The starting design was a 64-residue minibinder of two helices joined by an acidic loop. Both helices lay against the target, a YbhB/YbcL family Raf kinase inhibitor-like protein from Caulobacteraceae. All structures and effects on binding described here came from computational prediction, and none was measured.

Target sequence: MLEKVPAPIGRVLESVRAGMDKLVWADAAVQAPDTIVVESAAFVEDGAMSALFTADGEGVSPPLAWRGVPAGATALILVVEDADSPTPAPFVHALAYGFSPEDQALAAGALSGALGDTGDPAMGQNTYGKARYLPPDPPTGHGPHRYVFQLYALDREPDLPAAASKHQVVEALKGHVIARGRLIGVYERPG

Starting binder sequence: QERDDFEEFVEEFFEFIEDLFRRSIRDDDDDDDDDDRRRRRILLIVAALLLLLALIYAYYEDDR

The binder's first helix presented Phe6, Phe9, Phe13 and Phe16, mainly to the target loops bearing Thr87, Pro88, Phe91, Thr127 and Tyr128. Its second helix laid Leu44, Ala47, Leu51 and Leu55 along a hydrophobic surface that included target Leu2, Val12 and Leu13. Binder Asp62 and Asp63 formed salt bridges with target Arg132 and Lys130, respectively. Each variant was made from the best design so far and compared with it. Substituted residues always belong to the binder, and their contact partners to the target.

The first variant changed phenylalanine 9 to methionine, alanine 47 to threonine and alanine 58 to lysine. Phe9 had rested on target Thr87, Phe91 and Thr127, Ala47 on Val12 and Leu13, and Ala58 on Met1. Together, the substitutions rendered the binder far less sticky toward the target in the prediction. No reliable pose emerged, and the loss could not be assigned to any one site.

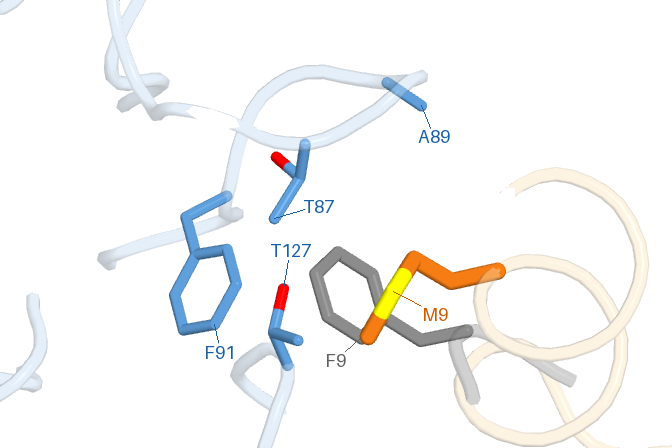
Phenylalanine 9 to methionine near target Thr87, Ala89, Phe91 and Thr127, with the old side chain in gray, the new one in orange and target residues in blue. These views use one predicted model apiece and draw its polar contacts as dashes; the text follows the consensus of the predictions, so the two can differ.

The next variant changed only phenylalanine 9 to valine, at the same site among target Thr87, Phe91 and Thr127. With valine introduced, the predicted affinity fell, and the binder's placement became uncertain. A short, branched side chain probably could not span these loops as a flat ring did.

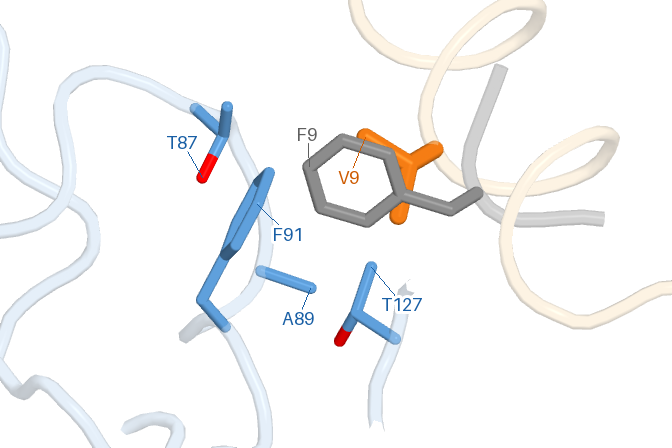
Phenylalanine 9 to valine, with target Thr87, Ala89, Phe91 and Thr127.

Changing leucine 55 to alanine shortened a side chain that had contacted target Leu2 and Phe91. Relative to the best design so far, this variant was predicted to bind far worse, and it had no dependable pose. A methyl group presumably left a gap between these hydrophobic target residues.

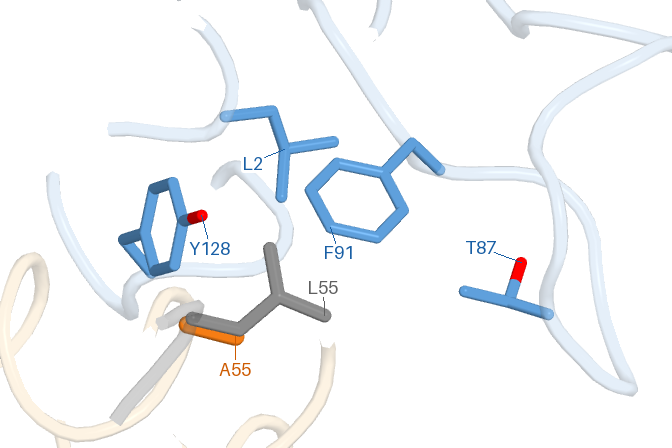
Leucine 55 to alanine, with target Leu2, Thr87, Phe91 and Tyr128.

Glutamate 12 to serine was paired with leucine 44 to valine. Glu12 had only grazed target Pro88 and Ala89, while Leu44 lay against Val12. The predicted outcome was essentially no change in affinity, and the pair was not kept. Ser12 brushed Pro88, and Val44 lightly touched Val12, Leu13 and Val16, suggesting that these peripheral sites tolerated smaller residues.

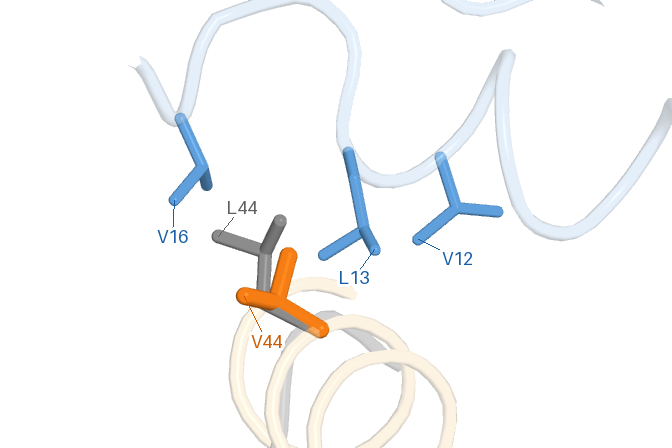
Leucine 44 to valine, with target Val12, Leu13 and Val16.

Another variant combined phenylalanine 6 to asparagine, leucine 44 to tyrosine and tyrosine 59 to valine. Phe6 had contacted target Thr127 and Tyr128, Leu44 had met Val12, and Tyr59 had leaned on Tyr128. The combination made the modelled binder much less sticky and left its position unresolved. Removing both aromatic partners of Tyr128 may have contributed, as may the added bulk at position 44.

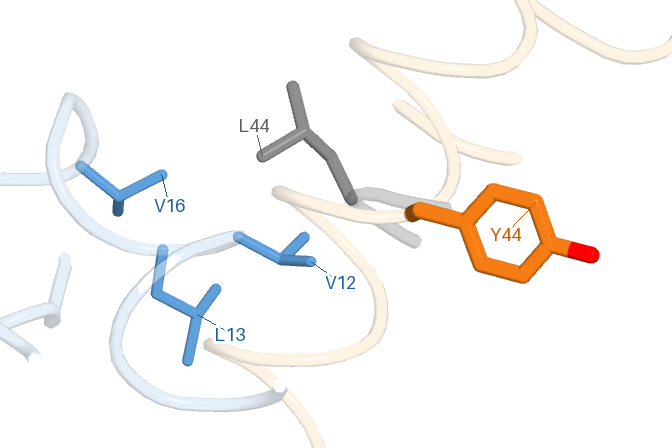
Leucine 44 to tyrosine, overlaid on the earlier design's pose, with target Val12, Leu13 and Val16.

Aspartate 5 to glutamate, phenylalanine 6 to glutamate and alanine 48 to aspartate came next. Asp5 had touched target Gln125 and Ser165 and hydrogen-bonded to the Lys166 backbone. Phe6 lay on Thr127 and Tyr128, and Ala48 skimmed Leu13. With these introduced, the computed affinity fell steeply, and no trustworthy pose remained. New charges beside nonpolar target surfaces were a plausible cause, since carboxylates are costly to strip of water.

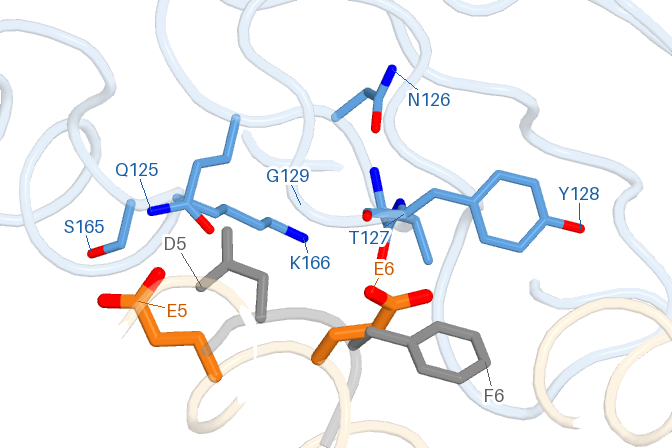
Aspartate 5 to glutamate and phenylalanine 6 to glutamate, overlaid on the earlier design's pose, with target Gln125 through Gly129, Ser165 and Lys166.

Serine 24 to alanine altered a first-helix position with no persistent target contact. This variant was expected to bind about as well as the best design so far and was not retained. Ala24 likewise stayed clear of the target, which probably explained the indifference.

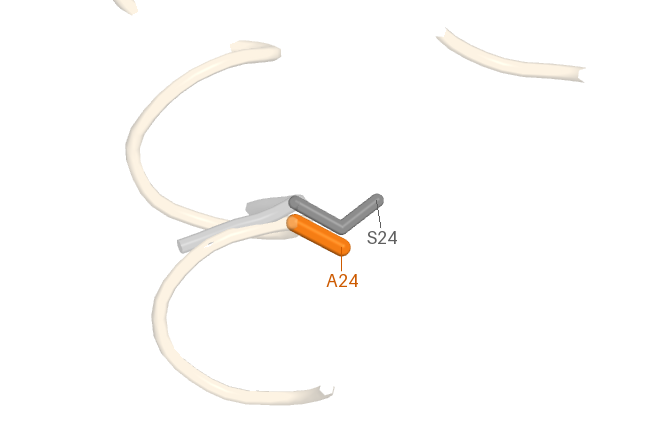
Serine 24 to alanine, with no target residue close enough to be drawn.

Phenylalanine 13 to leucine replaced a ring that had lain across target Thr87 and Pro88. The predicted outcome was a loss of affinity, without a well-defined pose. Aromatic rings stack favorably on proline, so hydrophobicity alone may have been insufficient here.

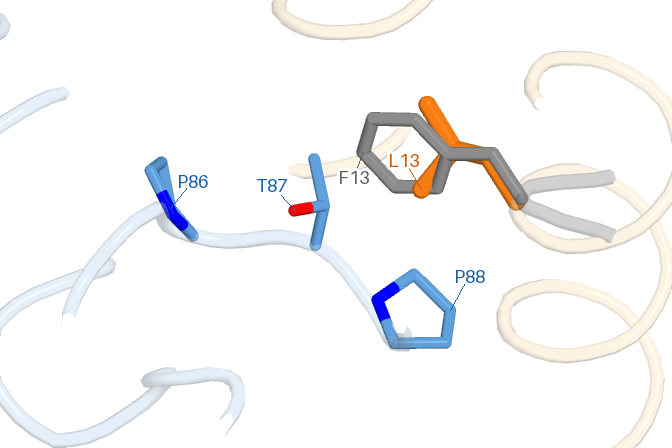
Phenylalanine 13 to leucine, with target Pro86, Thr87 and Pro88.

Phenylalanine 13 to valine was then combined with leucine 51 to threonine. Phe13 had covered target Thr87 and Pro88, and Leu51 had sat among Leu2, Leu13 and Pro86. The pair rendered the binder far less sticky in the prediction, with no convincing placement. Both helices probably lost nonpolar contact, although their shares could not be separated.

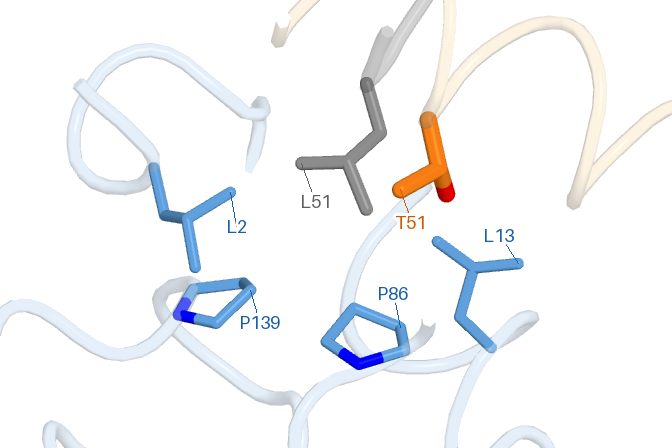
Leucine 51 to threonine, with target Leu2, Leu13, Pro86 and Pro139.

The following variant changed phenylalanine 6 to arginine, phenylalanine 9 to tryptophan and alanine 47 to valine. Phe6 had met target Thr127 and Tyr128, Phe9 had met Thr87, Phe91 and Thr127, and Ala47 had faced Val12 and Leu13. With all three introduced, the predicted affinity dropped sharply, and the pose was indeterminate. Crowding at positions 9 or 47, or the charge at position 6, could have been responsible.

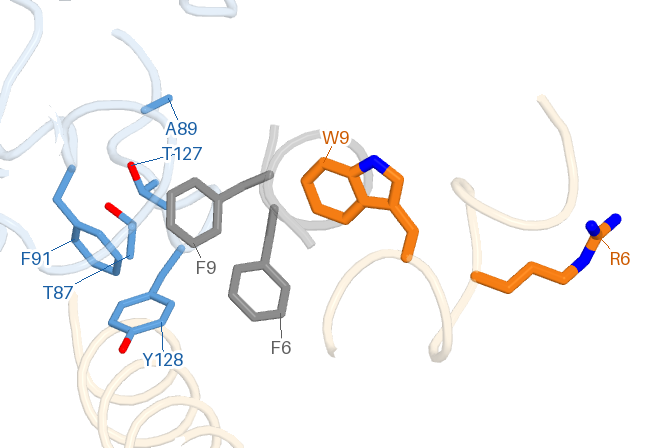
Phenylalanine 9 to tryptophan and phenylalanine 6 to arginine, overlaid on the earlier design's pose, with target Thr87, Ala89, Phe91, Thr127 and Tyr128.

Arginine 40 to tryptophan, leucine 50 to proline and alanine 58 to glutamine all lay in the second helix. Arg40 had made no lasting target contact, Leu50 had brushed Ile9, and Ala58 had touched Met1. Relative to the best design so far, the variant was predicted to bind worse and could not be placed reliably. Proline, which interrupts helical backbone hydrogen bonding, was a likely but unconfirmed cause.

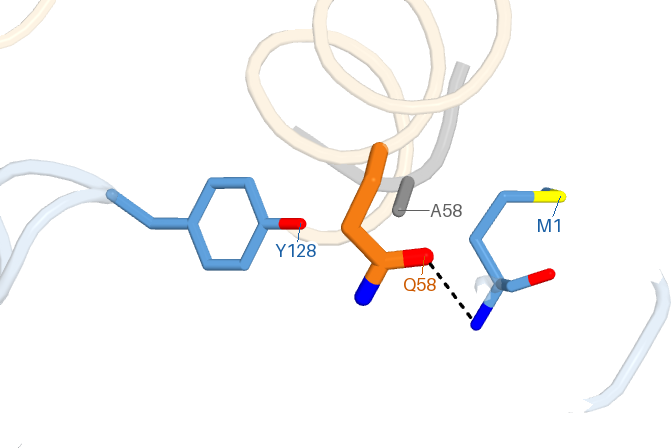
Alanine 58 to glutamine, with target Met1 and Tyr128.

Leucine 51 to tyrosine was made alone, at the site bordered by target Leu2, Leu13 and Pro86. The predicted outcome was a gain of affinity, and this became the best design so far. Tyr51 kept those partners and also reached Val5 and Pro139, although binder Ala58 lost contact with Met1. The larger ring apparently filled a hydrophobic pocket that leucine had only partly occupied.

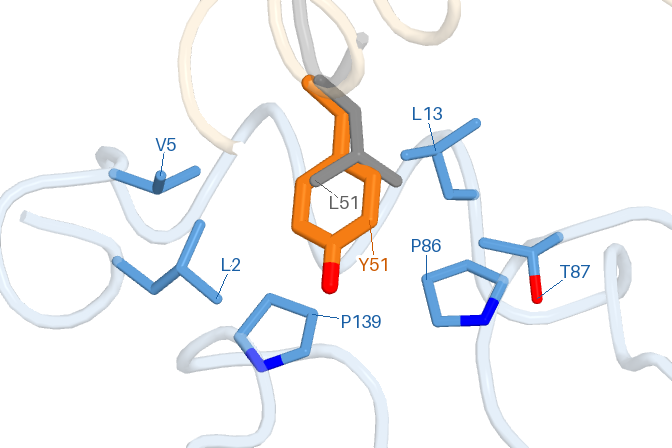
Leucine 51 to tyrosine, with target Leu2, Val5, Leu13, Pro86, Thr87 and Pro139.

On this background, phenylalanine 9 to histidine was paired with aspartate 62 to isoleucine. Phe9 still contacted target Thr87, Phe91 and Thr127, whereas Asp62 no longer had a stable partner. The pair rendered the modelled binder stickier, and both substitutions were carried forward. His9 preserved the ring's contacts, added Ala89 and hydrogen-bonded to the backbone of Ala89 and Pro90. Ile62 settled against Met1, Tyr128 and Lys130. Elsewhere, binder Asp5 exchanged Ser165 and Lys166 for a hydrogen bond to Thr127, Leu44 gained contact with Val12, and Phe16 left Pro88. Either the polar ring or the new nonpolar packing could have supplied the gain.

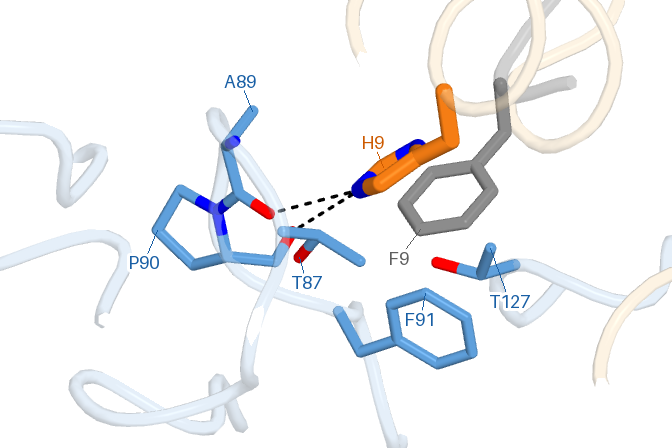
Phenylalanine 9 to histidine, with target Thr87, Ala89, Pro90, Phe91 and Thr127.

Phenylalanine 6 to tyrosine was next combined with glutamate 12 to methionine. Phe6 lay against target Thr127 and Tyr128 and shared a backbone-to-backbone hydrogen bond with Thr127, while Glu12 rested on Pro88. With these introduced, the computed affinity fell steeply, and no credible pose was found. Position 6 may have lacked room for a hydroxyl, but an effect of Met12 could not be excluded.

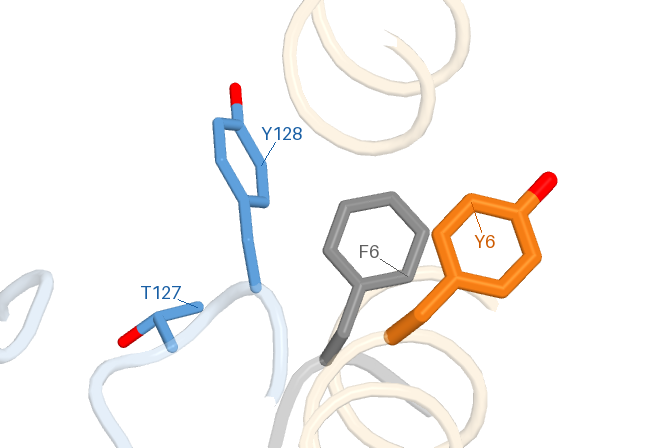
Phenylalanine 6 to tyrosine, overlaid on the earlier design's pose, with target Thr127 and Tyr128.

A further variant carried aspartate 5 to asparagine, tyrosine 51 to glutamate and alanine 54 to leucine. Asp5 had hydrogen-bonded to target Thr127, Tyr51 had occupied the pocket around Leu13 and Pro86, and Ala54 had grazed Leu2 and Val5. It was predicted to bind far worse than the best design so far, with an uncertain pose. Placing a carboxylate in the hydrophobic pocket seemed the likeliest cause, though this was not tested alone.

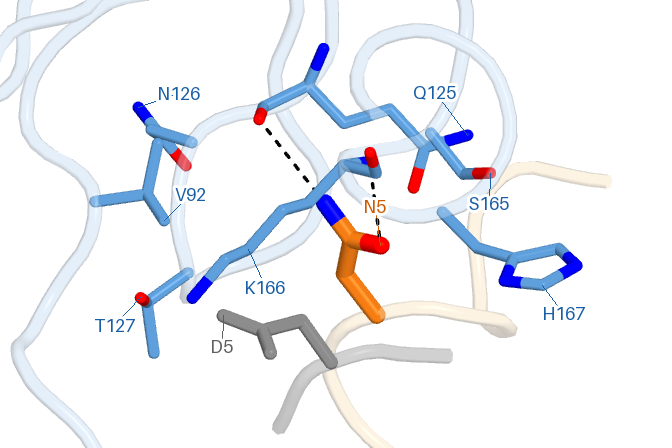
Aspartate 5 to asparagine, with target Val92, Gln125 through Thr127 and Ser165 through His167.

Glutamate 2 to arginine, phenylalanine 6 to valine and tyrosine 59 to valine were introduced together. Glu2 had lightly touched target Ser165, Phe6 had engaged Thr127 and Tyr128, and Tyr59 had contacted Tyr128. The predicted outcome was a large loss of affinity, with no secure placement. As before, shortening both side chains that flanked Tyr128 may have weakened the hold on that loop.

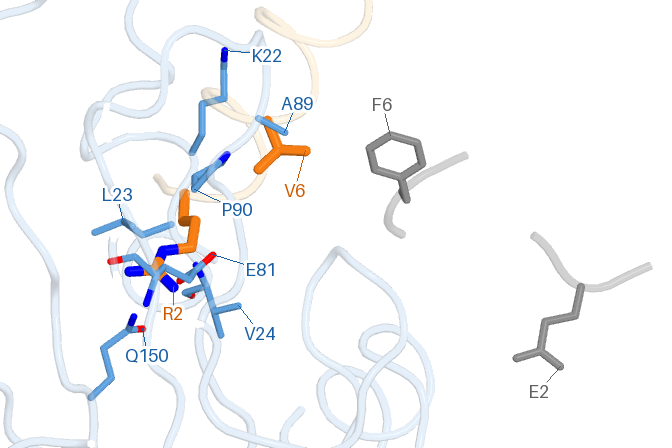
Phenylalanine 6 to valine and glutamate 2 to arginine, overlaid on the earlier design's pose, with target Lys22 through Val24, Glu81, Ala89, Pro90 and Gln150.

Another variant changed phenylalanine 14 to isoleucine, alanine 48 to serine and tyrosine 59 to lysine. Phe14 had no regular target partner, Ala48 skimmed Leu13, and Tyr59 lay on Tyr128. These substitutions rendered the binder stickier in the prediction, giving a new best design so far. Ile14 remained off the interface and Ser48 still skimmed Leu13, while Lys59 both lay along Tyr128 and hydrogen-bonded to its backbone. Binder Phe16 regained Pro88 and Leu55 regained Leu2, but Leu44 left Leu13, and Asp63 lost its packing against Lys130 and a salt bridge to Arg132. Lysine's long chain and polar tip offered a plausible explanation, although its contribution was not isolated.

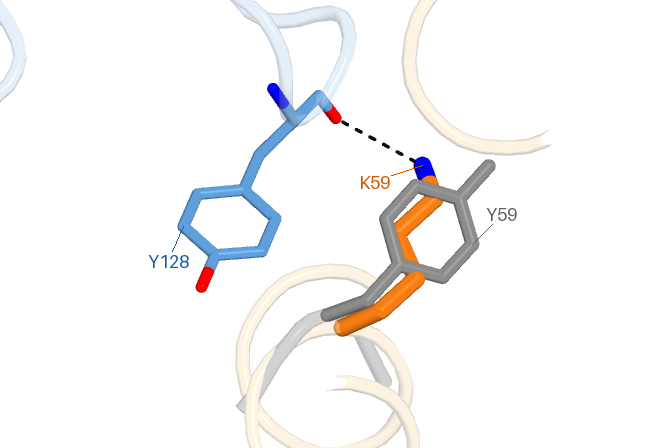
Tyrosine 59 to lysine, with target Tyr128.

Aspartate 30 to glutamate and aspartate 33 to alanine were combined with leucine 50 to valine. Neither loop aspartate had held a target contact, and Leu50 rested on Ile9. With these introduced, the predicted affinity held roughly steady, and they were not kept. The loop residues stayed free and Val50 still met Ile9, suggesting a tolerant site, although binder Phe16 slipped off Pro88.

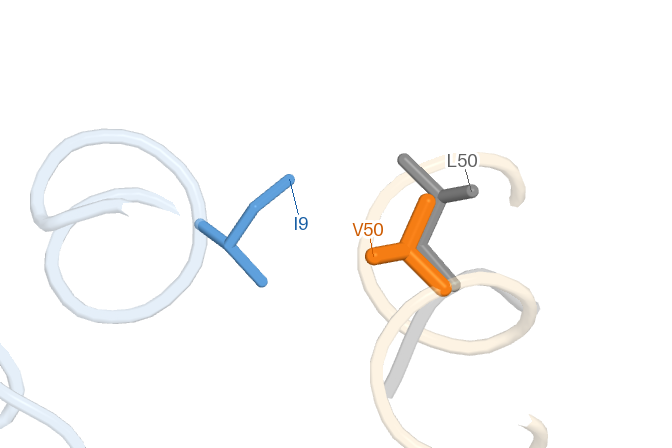
Leucine 50 to valine, with target Ile9.

The best design overall therefore differed from the start by His9, Ile14, Ser48, Tyr51, Lys59 and Ile62. It was predicted to bind far better than the starting design, and its interface was modelled with confidence.

Final binder sequence: QERDDFEEHVEEFIEFIEDLFRRSIRDDDDDDDDDDRRRRRILLIVASLLYLLALIYAKYEIDR

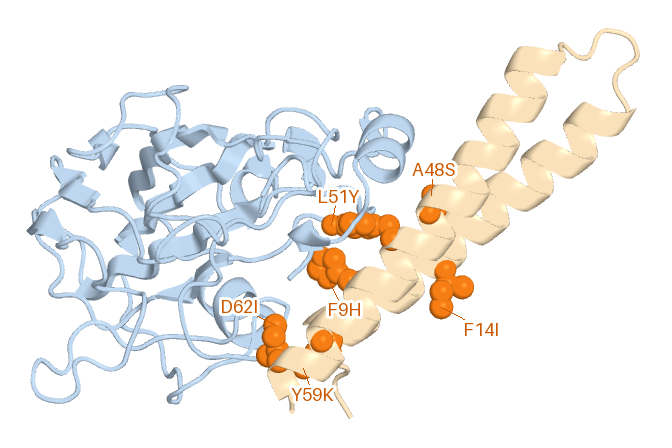
The final complex, with the target in pale blue, the binder in pale orange and side chains that differ from the start as orange spheres.

Overall, the predictions favored ample hydrophobic side chains at the center of the second helix. Single substitutions supported tyrosine at binder position 51, in the pocket formed by target Leu2, Val5, Leu13, Pro86 and Pro139, and leucine over alanine at position 55, against Leu2 and Phe91. On the first helix, they supported rings at position 13, over target Pro88, and at position 9, beside Phe91 and Thr127.

Evidence from combined substitutions also favored histidine at position 9, where it bonded to the target backbone, and Lys59 and Ile62 around target Tyr128. Binder Phe6 appeared worth preserving, since every variant that replaced it had much lower predicted affinity, though each carried other changes. Binder Asp5 and Asp63 supplied polar contacts to target Thr127 and Lys130, while positions 24, 30 and 33 tolerated the changes tried. The predictions argued against small aliphatic residues at positions 9, 13 and 55 and, less directly, against charges at positions 6, 48 and 51, added bulk at position 47 and proline within the second helix.